The target is a MaoC-like domain-containing protein.

Target sequence: MELNIGQCASISKTITGEDIERFAEVVEDRNPVHLDDQYAKQTIFKKRIAHGMLGAGLISAVIGTKLPGPGTIYLSQTLKFTAPVYIGDHITAEVTVKNIRKDKGIISLDTVVVNQDKKHVIQGEAVVMHR

Starting antibody Fv, numbered sequentially along each chain: VH: QVQLVQSGAEVKKPGASVKVSCKASGYTFTSLAIHWVRQAPGQGLEWMGYIKPRSGFTKYNEKFRGKATMTSDTSASTAYMELSSLRSDDTAVYYCARSSSYTGAFGYWGQGTTVTVSS VL: DIVMTQSPSTLSASVGDRVTITCKASQDVLFWLAWYQQKPGKAPKLLISDADSLQSGVPSRFSGSGSGTEFTLTISSLQPDDFATYFCQQHFLSHETFGQGTKLEIK

Predicted structure:
């Protein structure tokens, strides 16, 4: 597969309460801010919020299925969570090729997640291998 | 041949705003981000942020959030950076830059736009 | 943010000298490190990317080395055209950061 600096791909998803409950079960993160409406109502968020890592999972989906796609080995990922994700939010993960080291098959990627209001909810960088 | 050509020097009073342009040619404008870099007199280089023209996505160095606004016009192959509420310490040369074709480092630079803020 | 620290800040040298400039990153940047040359009144010019990849048209007396957090730019035999300011830059994270610069002056 030939990759170019600046090439990008994305996946969008509307986050549901069921998504949050399933993620909590799989990864065992049952913090009540994600799962308990009454608890979340008492926080600064006023509602349940998705796990930050659930949103980050869309980055992995883009990388593994679209860019670079199948055959990609994930080496590292940095994440900064910059806004909450609420039930019903429509989030988009976008991955952009930032650096390519062809002789090593190593690629660095600019990875972001934005919501329906174009507000950044996640910023980060990934390093992957793809031959 | 890739070129980034910036608008000319500006002299402004404190409190004014200025909009610097960066016209790109020799490549598909929407394929790569345009970065903005500041250099105050006698000082080093300071990354301000970028815009991705295809999506309109921006990322700012937090130091410049609220000070700088980056936009683009894809029909004109031109990126813009606007500075608001100018102060004397905004006096600097402002560059636009793009990655090279083979590395994420900045292989292409505009010629720079000098913005002078004086009372 | 990744802080890039260059040393020395100023370097005096003569034509024919071998000079070395160092750049330290506050965090691991792997090999995503670039070197730029800047002359007065001009935009920076990319010399080296990816720690050691010499850009097209850059003389072979320039070389780069290092990985992780420590990098060097070497000029093996200084020429008159090489008197300039040199900047390192990490191009790993989207929040790009530059070293403060090294001014290379005629002794």
């Amino acid at each position: 597969m030939e990759l170019n600096i600046g090439q990008c791909a994305s996946i969008s998803k509307t986050i549901t309460g069921e998504d949050i409950e399933r993620f909590a079960e799989v990864v065992e993160d049952r913090n009540p801010v994600h799962l308990d409406d009454q608890y979340a109502k008492q926080t600064i968020f006023k509602k349940r919020i998705a796990h930050g890592m659930l949103g980050a999972g869309l980055i992995s989906a883009v990388i593994g299925t679209k860019l670079p796609g199948p055959g990609t080995i994930y080496l590292s990922q940095t994440l900064k969570f910059t806004a909450p994700v609420y039930i019903g939010d429509h989030i988009t993960a976008e991955v952009t090729v930032k650096n390519i080291r062809k002789d090593k098959g190593i690629i660095s990627l600019d990875t972001v997640v934005v919501n329906q209001d174009k507000k950044h909810v996640i910023q980060g960088e990934a390093v992957v291998m793809h031959r | 041949q890739v070129q980034l050509v910036q608008s000319g020097a500006e002299v402004k009073k404190p409190g004014a705003s200025v909009k610097v342009s960066c016209k790109a040619s020799g490549y598909t404008f929407t394929s790569l981000a345009i970065h903005w870099v500041r250099q105050a007199p006698g000082q080093g280089l300071e990354w301000m942020g970028y815009i991705k023209p295809r999506s309109g996505f921006t990322k700012y160095n937090e130091k410049f959030r609220g000070k700088a606004t980056m936009t683009s016009d894809t029909s004109a192959s031109t990126a813009y950076m606007e500075l608001s509420s100018l102060r004397s310490d905004d006096t600097a040369v402002y560059y636009c830059a793009r990655s090279s074709s083979y590395t994420g480092a900045f292989g292409y630079w505009g010629q720079g736009t000098t913005v002078t803020v004086s009372s | 943010d990744i802080v890039m620290t260059q040393s020395p800040s100023t370097l005096s040298a003569s034509v024919g000298d071998r000079v070395t400039i160092t750049c330290k990153a506050s965090q691991d940047v792997l090999f995503w490190l670039a070197w730029y040359q800047q002359k007065p009144g001009k935009a920076p010019k990319l010399l080296i990317s990816d720690a050691d990849s010499l850009q097209s048209g850059v003389p072979s007396r320039f070389s780069g080395s290092g990985s992780g957090t420590e990098f060097t730019l070497t000029i093996s035999s200084l020429q008159p055209d090489d008197f300039a300011t040199y900047f390192c830059q990490q191009h790993f994270l989207s929040h790009e950061t530059f070293g403060q610069g090294t001014k290379l002056e005629i002794k």

All structures, gains, losses and neutral effects described here are computed rather than measured.

## Light-chain Leu93Ile/Ser94Pro

The CDR-L3 mutant Leu93Ile/Ser94Pro is predicted to be strongly deleterious. In the starting design, Leu93 rests against target Glu125, while Ser94 hydrogen-bonds to target Asp110 and Glu125, including a backbone bond with the latter. The mutant cannot be placed reliably on the target. Proline lacks both a hydroxyl and a backbone NH, which may explain the loss, although the edits are not separated. The start remains the working design.

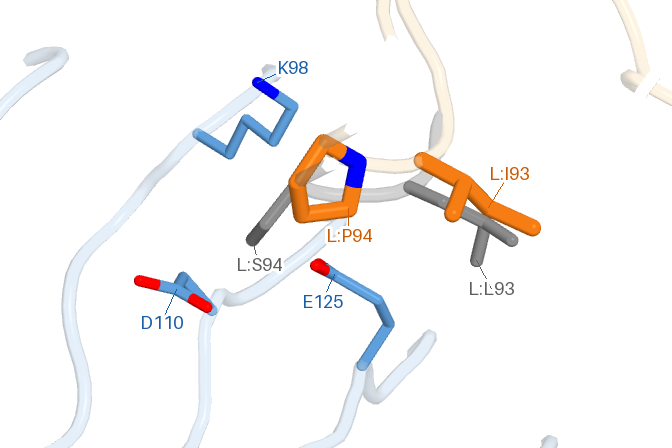
Light-chain Leu93Ile/Ser94Pro, with old side chains in gray, new ones in orange, and target Lys98, Asp110 and Glu125 in blue. In every panel, a dashed line is a polar contact in that particular model; only those that persist from model to model count as bonds in the text.

## Heavy-chain Ala105Gly

Ala105Gly in CDR-H3 is predicted to be neutral and is not kept. Alanine only grazes target Asn99, and glycine makes no lasting contact. Heavy-chain Gly104 loses its backbone hydrogen bond to target Asn99, while light-chain Phe92 gains packing against target Ser108, so the changes may offset each other.

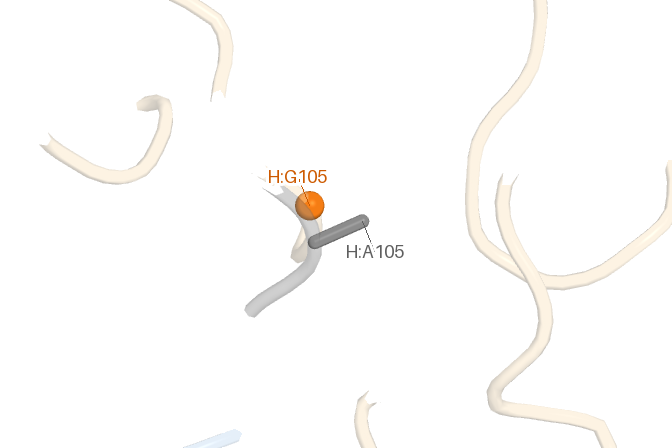
Heavy-chain Ala105Gly, with no target residue near enough to draw.

## Heavy-chain Phe57Tyr/light-chain Trp32Phe

Pairing Phe57Tyr in CDR-H2 with Trp32Phe in CDR-L1 gives a predicted loss, and neither is retained. Phe57 originally packs against target Val112, and Trp32 lies across target Asn99, Ile100, Arg101 and Ser108. Both positions stay aromatic, yet no dependable binding mode emerges. The added hydroxyl, the smaller ring or both could be responsible.

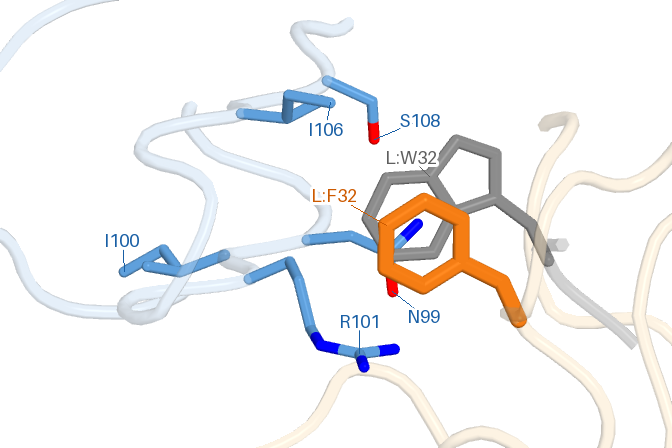
Light-chain Trp32Phe beside target Asn99, Ile100, Arg101 and Ser108.

## Heavy-chain Tyr50Arg/light-chain Asp50Gln

A large predicted loss follows Tyr50Arg in CDR-H2 with Asp50Gln in CDR-L2, so the working design stands. Tyr50 hydrogen-bonds to target Asp110, and Asp50 brushes target Arg101. The mutant's placement is uncertain. Arginine could in principle pair with aspartate but may fit poorly in the ring's place, while glutamine removes a negative charge near a target arginine.

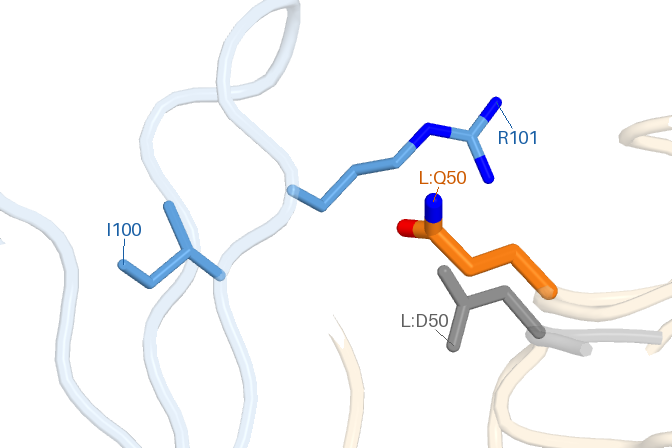
Light-chain Asp50Gln with target Ile100 and Arg101.

## Heavy-chain Lys52Leu/Ser101Phe

Lys52Leu/Ser101Phe is predicted to be highly deleterious and is dropped. Lys52 in CDR-H2 forms salt bridges with target Glu94 and Asp110 and a hydrogen bond with target Thr96, whereas Ser101 in CDR-H3 hardly reaches target Ile5. The mutant yields no trustworthy complex. Putting leucine against an acidic patch is a plausible cause, though the bulky phenylalanine may contribute.

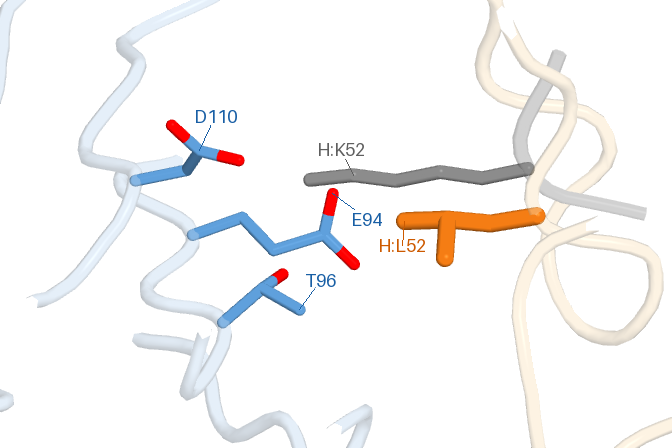
Heavy-chain Lys52Leu with target Glu94, Thr96 and Asp110.

## Light-chain His91Val/Ser94Trp

His91Val/Ser94Trp in CDR-L3 brings a large predicted loss and is set aside. His91 hydrogen-bonds to target Asn99, as Ser94 does to target Asp110 and Glu125. The new contacts cannot be assigned with confidence. Valine has no polar side-chain group, and tryptophan may crowd the serine's site. Both mutants that replace Ser94 fare badly, but neither isolates it.

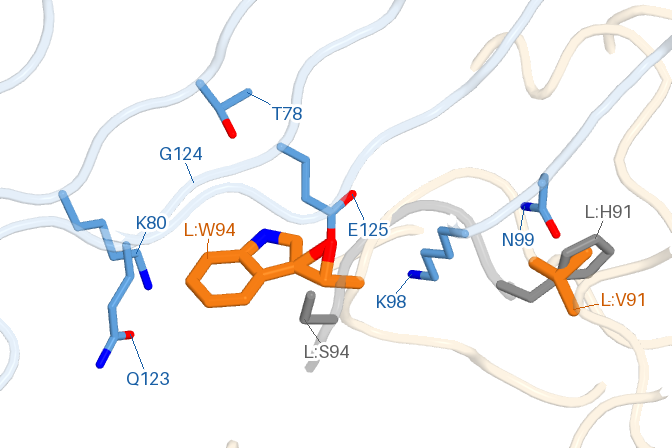
Light-chain His91Val/Ser94Trp among target residues including Lys98, Asn99 and Glu125.

## Heavy-chain Ser55Asn/Phe57Arg

The CDR-H2 mutant Ser55Asn/Phe57Arg is predicted to be beneficial and becomes the working design. Ser55 has no persistent contact, whereas Asn55 hydrogen-bonds to target Glu94. Position 57 exchanges packing against target Val112 for a salt bridge with Glu94 and packing against Val114. Heavy-chain Arg54 also settles against target Cys8. Surrounding the glutamate with donors and positive charge probably helps, though the credit belongs to the pair.

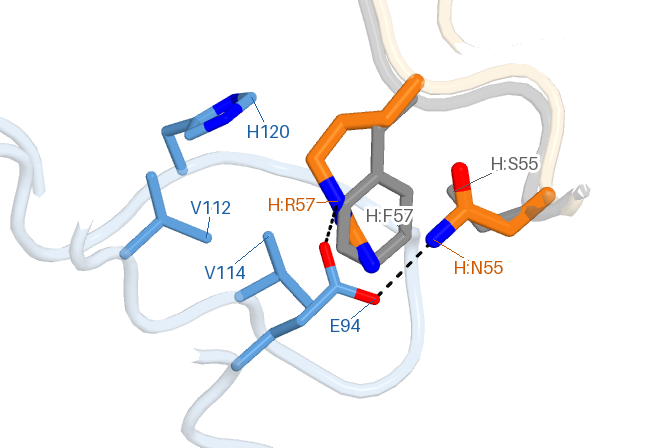
Heavy-chain Ser55Asn/Phe57Arg with target Glu94, Val112, Val114 and His120.

## Heavy-chain Leu32Tyr/Gly104Asp

Against the new working design, Leu32Tyr/Gly104Asp is predicted to be strongly deleterious and is not adopted. Leu32 in CDR-H1 packs against target Ile5, and Gly104 in CDR-H3 makes a backbone hydrogen bond to target Asn99. Without a reliable model of the mutant complex, the cause is open. Tyrosine may be too large, or aspartate may strain a loop that needs glycine.

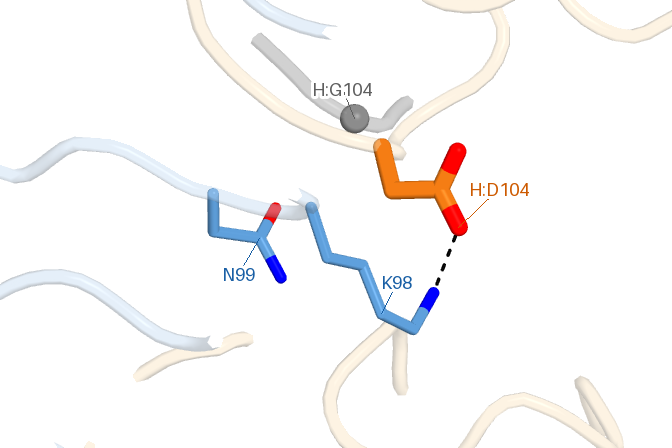
Heavy-chain Gly104Asp near target Lys98 and Asn99.

## Light-chain Trp32Phe

On its own, Trp32Phe produces a large predicted loss, so tryptophan stays. In the working design its indole covers target Asn99, Ile100 and Arg101; with phenylalanine, the antibody finds no well-defined position. This isolates an edit seen earlier in a pair, although on a different background, and suggests that a single ring covers too little of this strand.

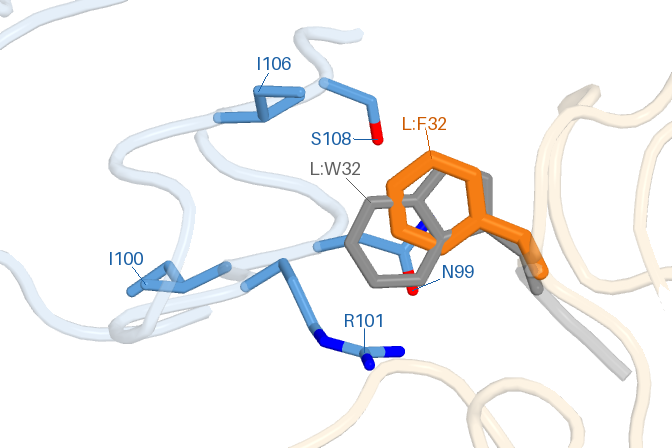
Light-chain Trp32Phe with target Asn99, Ile100, Arg101, Ile106 and Ser108.

## Heavy-chain Tyr102Leu

The predicted effect of Tyr102Leu in CDR-H3 is neutral, and the working design is unchanged. Either side chain only skims target Ile5 and Ile100, consistent with a peripheral role. Heavy-chain Arg54 loses its salt bridge with target Glu94 at no apparent cost, perhaps because its neighbours still engage that glutamate.

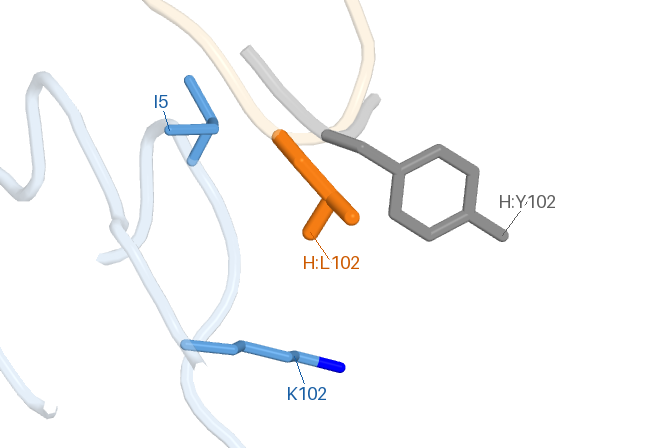
Heavy-chain Tyr102Leu with target Ile5 and Lys102.

## Light-chain Trp32Gln

Trp32Gln is predicted to be severely deleterious and is discarded. No credible arrangement replaces the packing against target Asn99, Ile100 and Arg101. Glutamine can donate a hydrogen bond, as indole can, but lacks its broad face. Together with the phenylalanine result, this points to tryptophan's size and shape as the useful features.

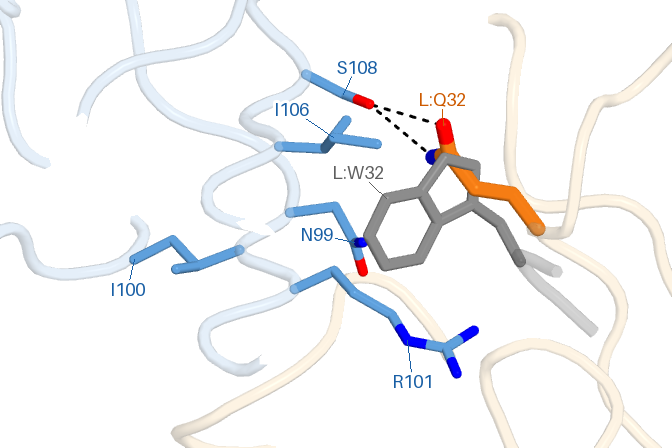
Light-chain Trp32Gln beside target Asn99, Ile100 and Arg101.

## Heavy-chain Arg57Lys

Arg57Lys gives a predicted loss, and arginine is retained. Lysine keeps the salt bridge with target Glu94 but not the packing against target Val114. Nearby, heavy-chain Lys52 loses its bridge to target Asp110, and heavy-chain Arg54 loses its contacts with target Cys8 and Glu94. Charge alone seems insufficient; arginine's longer reach and flat guanidinium group may help seat the whole loop.

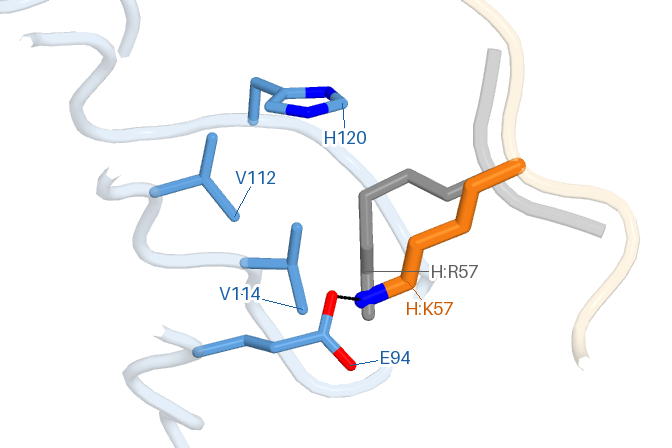
Heavy-chain Arg57Lys with target Glu94, Val112, Val114 and His120.

## Light-chain Leu93Arg

Leu93Arg in CDR-L3 brings a large predicted gain and enters the working design. Arginine preserves leucine's packing against target Glu125 and adds a salt bridge to it. The likely advantage is a side chain whose aliphatic stem still packs while its tip complements the acid.

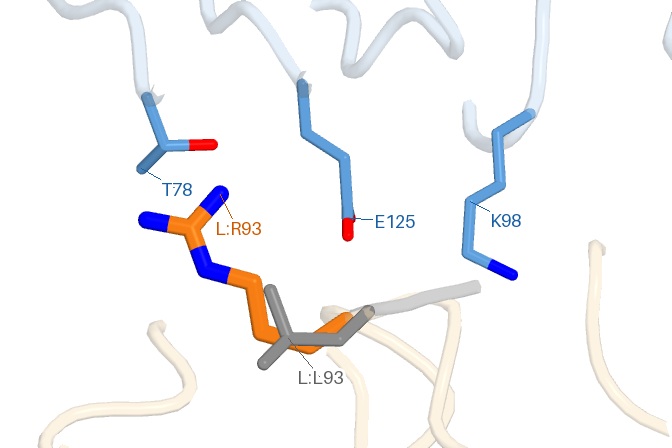
Light-chain Leu93Arg with target Thr78, Lys98 and Glu125.

## Heavy-chain Ser100Gly/Ser101Asp

Ser100Gly/Ser101Asp in CDR-H3 is predicted to be beneficial and is carried forward. Both serines lightly touch target Ile5; afterwards Asp101 still does, and Gly100 has no stable contact. Light-chain Arg93 loses its salt bridge with target Glu125 but keeps its packing. The contacts do not explain this gain.

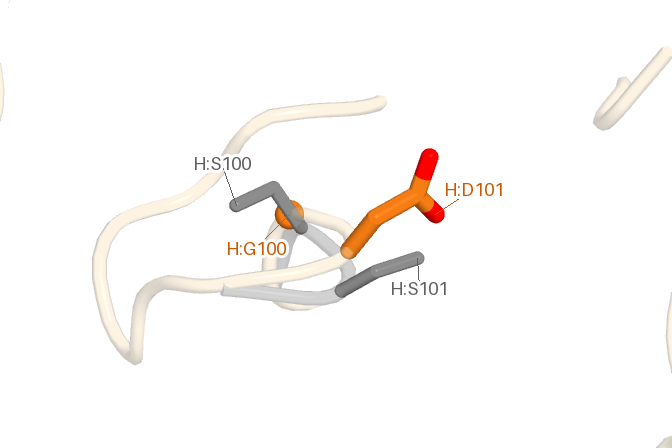
Heavy-chain Ser100Gly/Ser101Asp, with no target residue close enough to show.

## The resulting design and the target's preferences

The best design carries heavy-chain Ser55Asn/Phe57Arg/Ser100Gly/Ser101Asp and light-chain Leu93Arg. It shows a large predicted gain over the start, and its interface is modelled with confidence.

Final sequence: VH: QVQLVQSGAEVKKPGASVKVSCKASGYTFTSLAIHWVRQAPGQGLEWMGYIKPRNGRTKYNEKFRGKATMTSDTSASTAYMELSSLRSDDTAVYYCARSGDYTGAFGYWGQGTTVTVSS VL: DIVMTQSPSTLSASVGDRVTITCKASQDVLFWLAWYQQKPGKAPKLLISDADSLQSGVPSRFSGSGSGTEFTLTISSLQPDDFATYFCQQHFRSHETFGQGTKLEIK

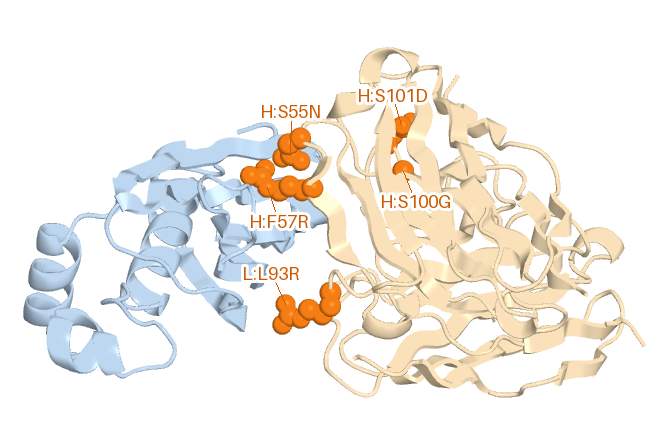
The whole final complex, with the target in pale blue, the antibody in pale orange and side chains that differ from the start as orange spheres.

The predictions favor positive charge and hydrogen-bond donors facing the target's acidic strand residues. Heavy-chain Arg54, Asn55 and Arg57 gather around target Glu94, with arginine preferred to lysine at 57, while heavy-chain Tyr50 and Lys52 engage target Asp110. At target Glu125, light-chain Arg93 is much preferred to leucine, alongside the small, polar light-chain Ser94. The target's basic residues meet acids in turn: light-chain Glu96 pairs with target Lys98, and light-chain Asp52 with target Arg101.

Along target Asn99 to Arg101, the predictions favor the broad ring of light-chain Trp32, with light-chain His91 and heavy-chain Gly104 hydrogen-bonding to Asn99. Further packing comes from light-chain Leu30, Phe31 and Phe92, which are untested, and from heavy-chain Leu32. Heavy-chain positions 102 and 105 tolerate the smaller residues tried, and glycine and aspartate are favored together at 100 and 101.

The clearest thing to avoid is shrinking light-chain Trp32, even to another aromatic. On the weaker evidence of paired edits, the predictions also disfavor hydrophobic replacements for heavy-chain Lys52 and light-chain His91 and Ser94, arginine at heavy-chain 50, and added bulk at heavy-chain 32 and 104.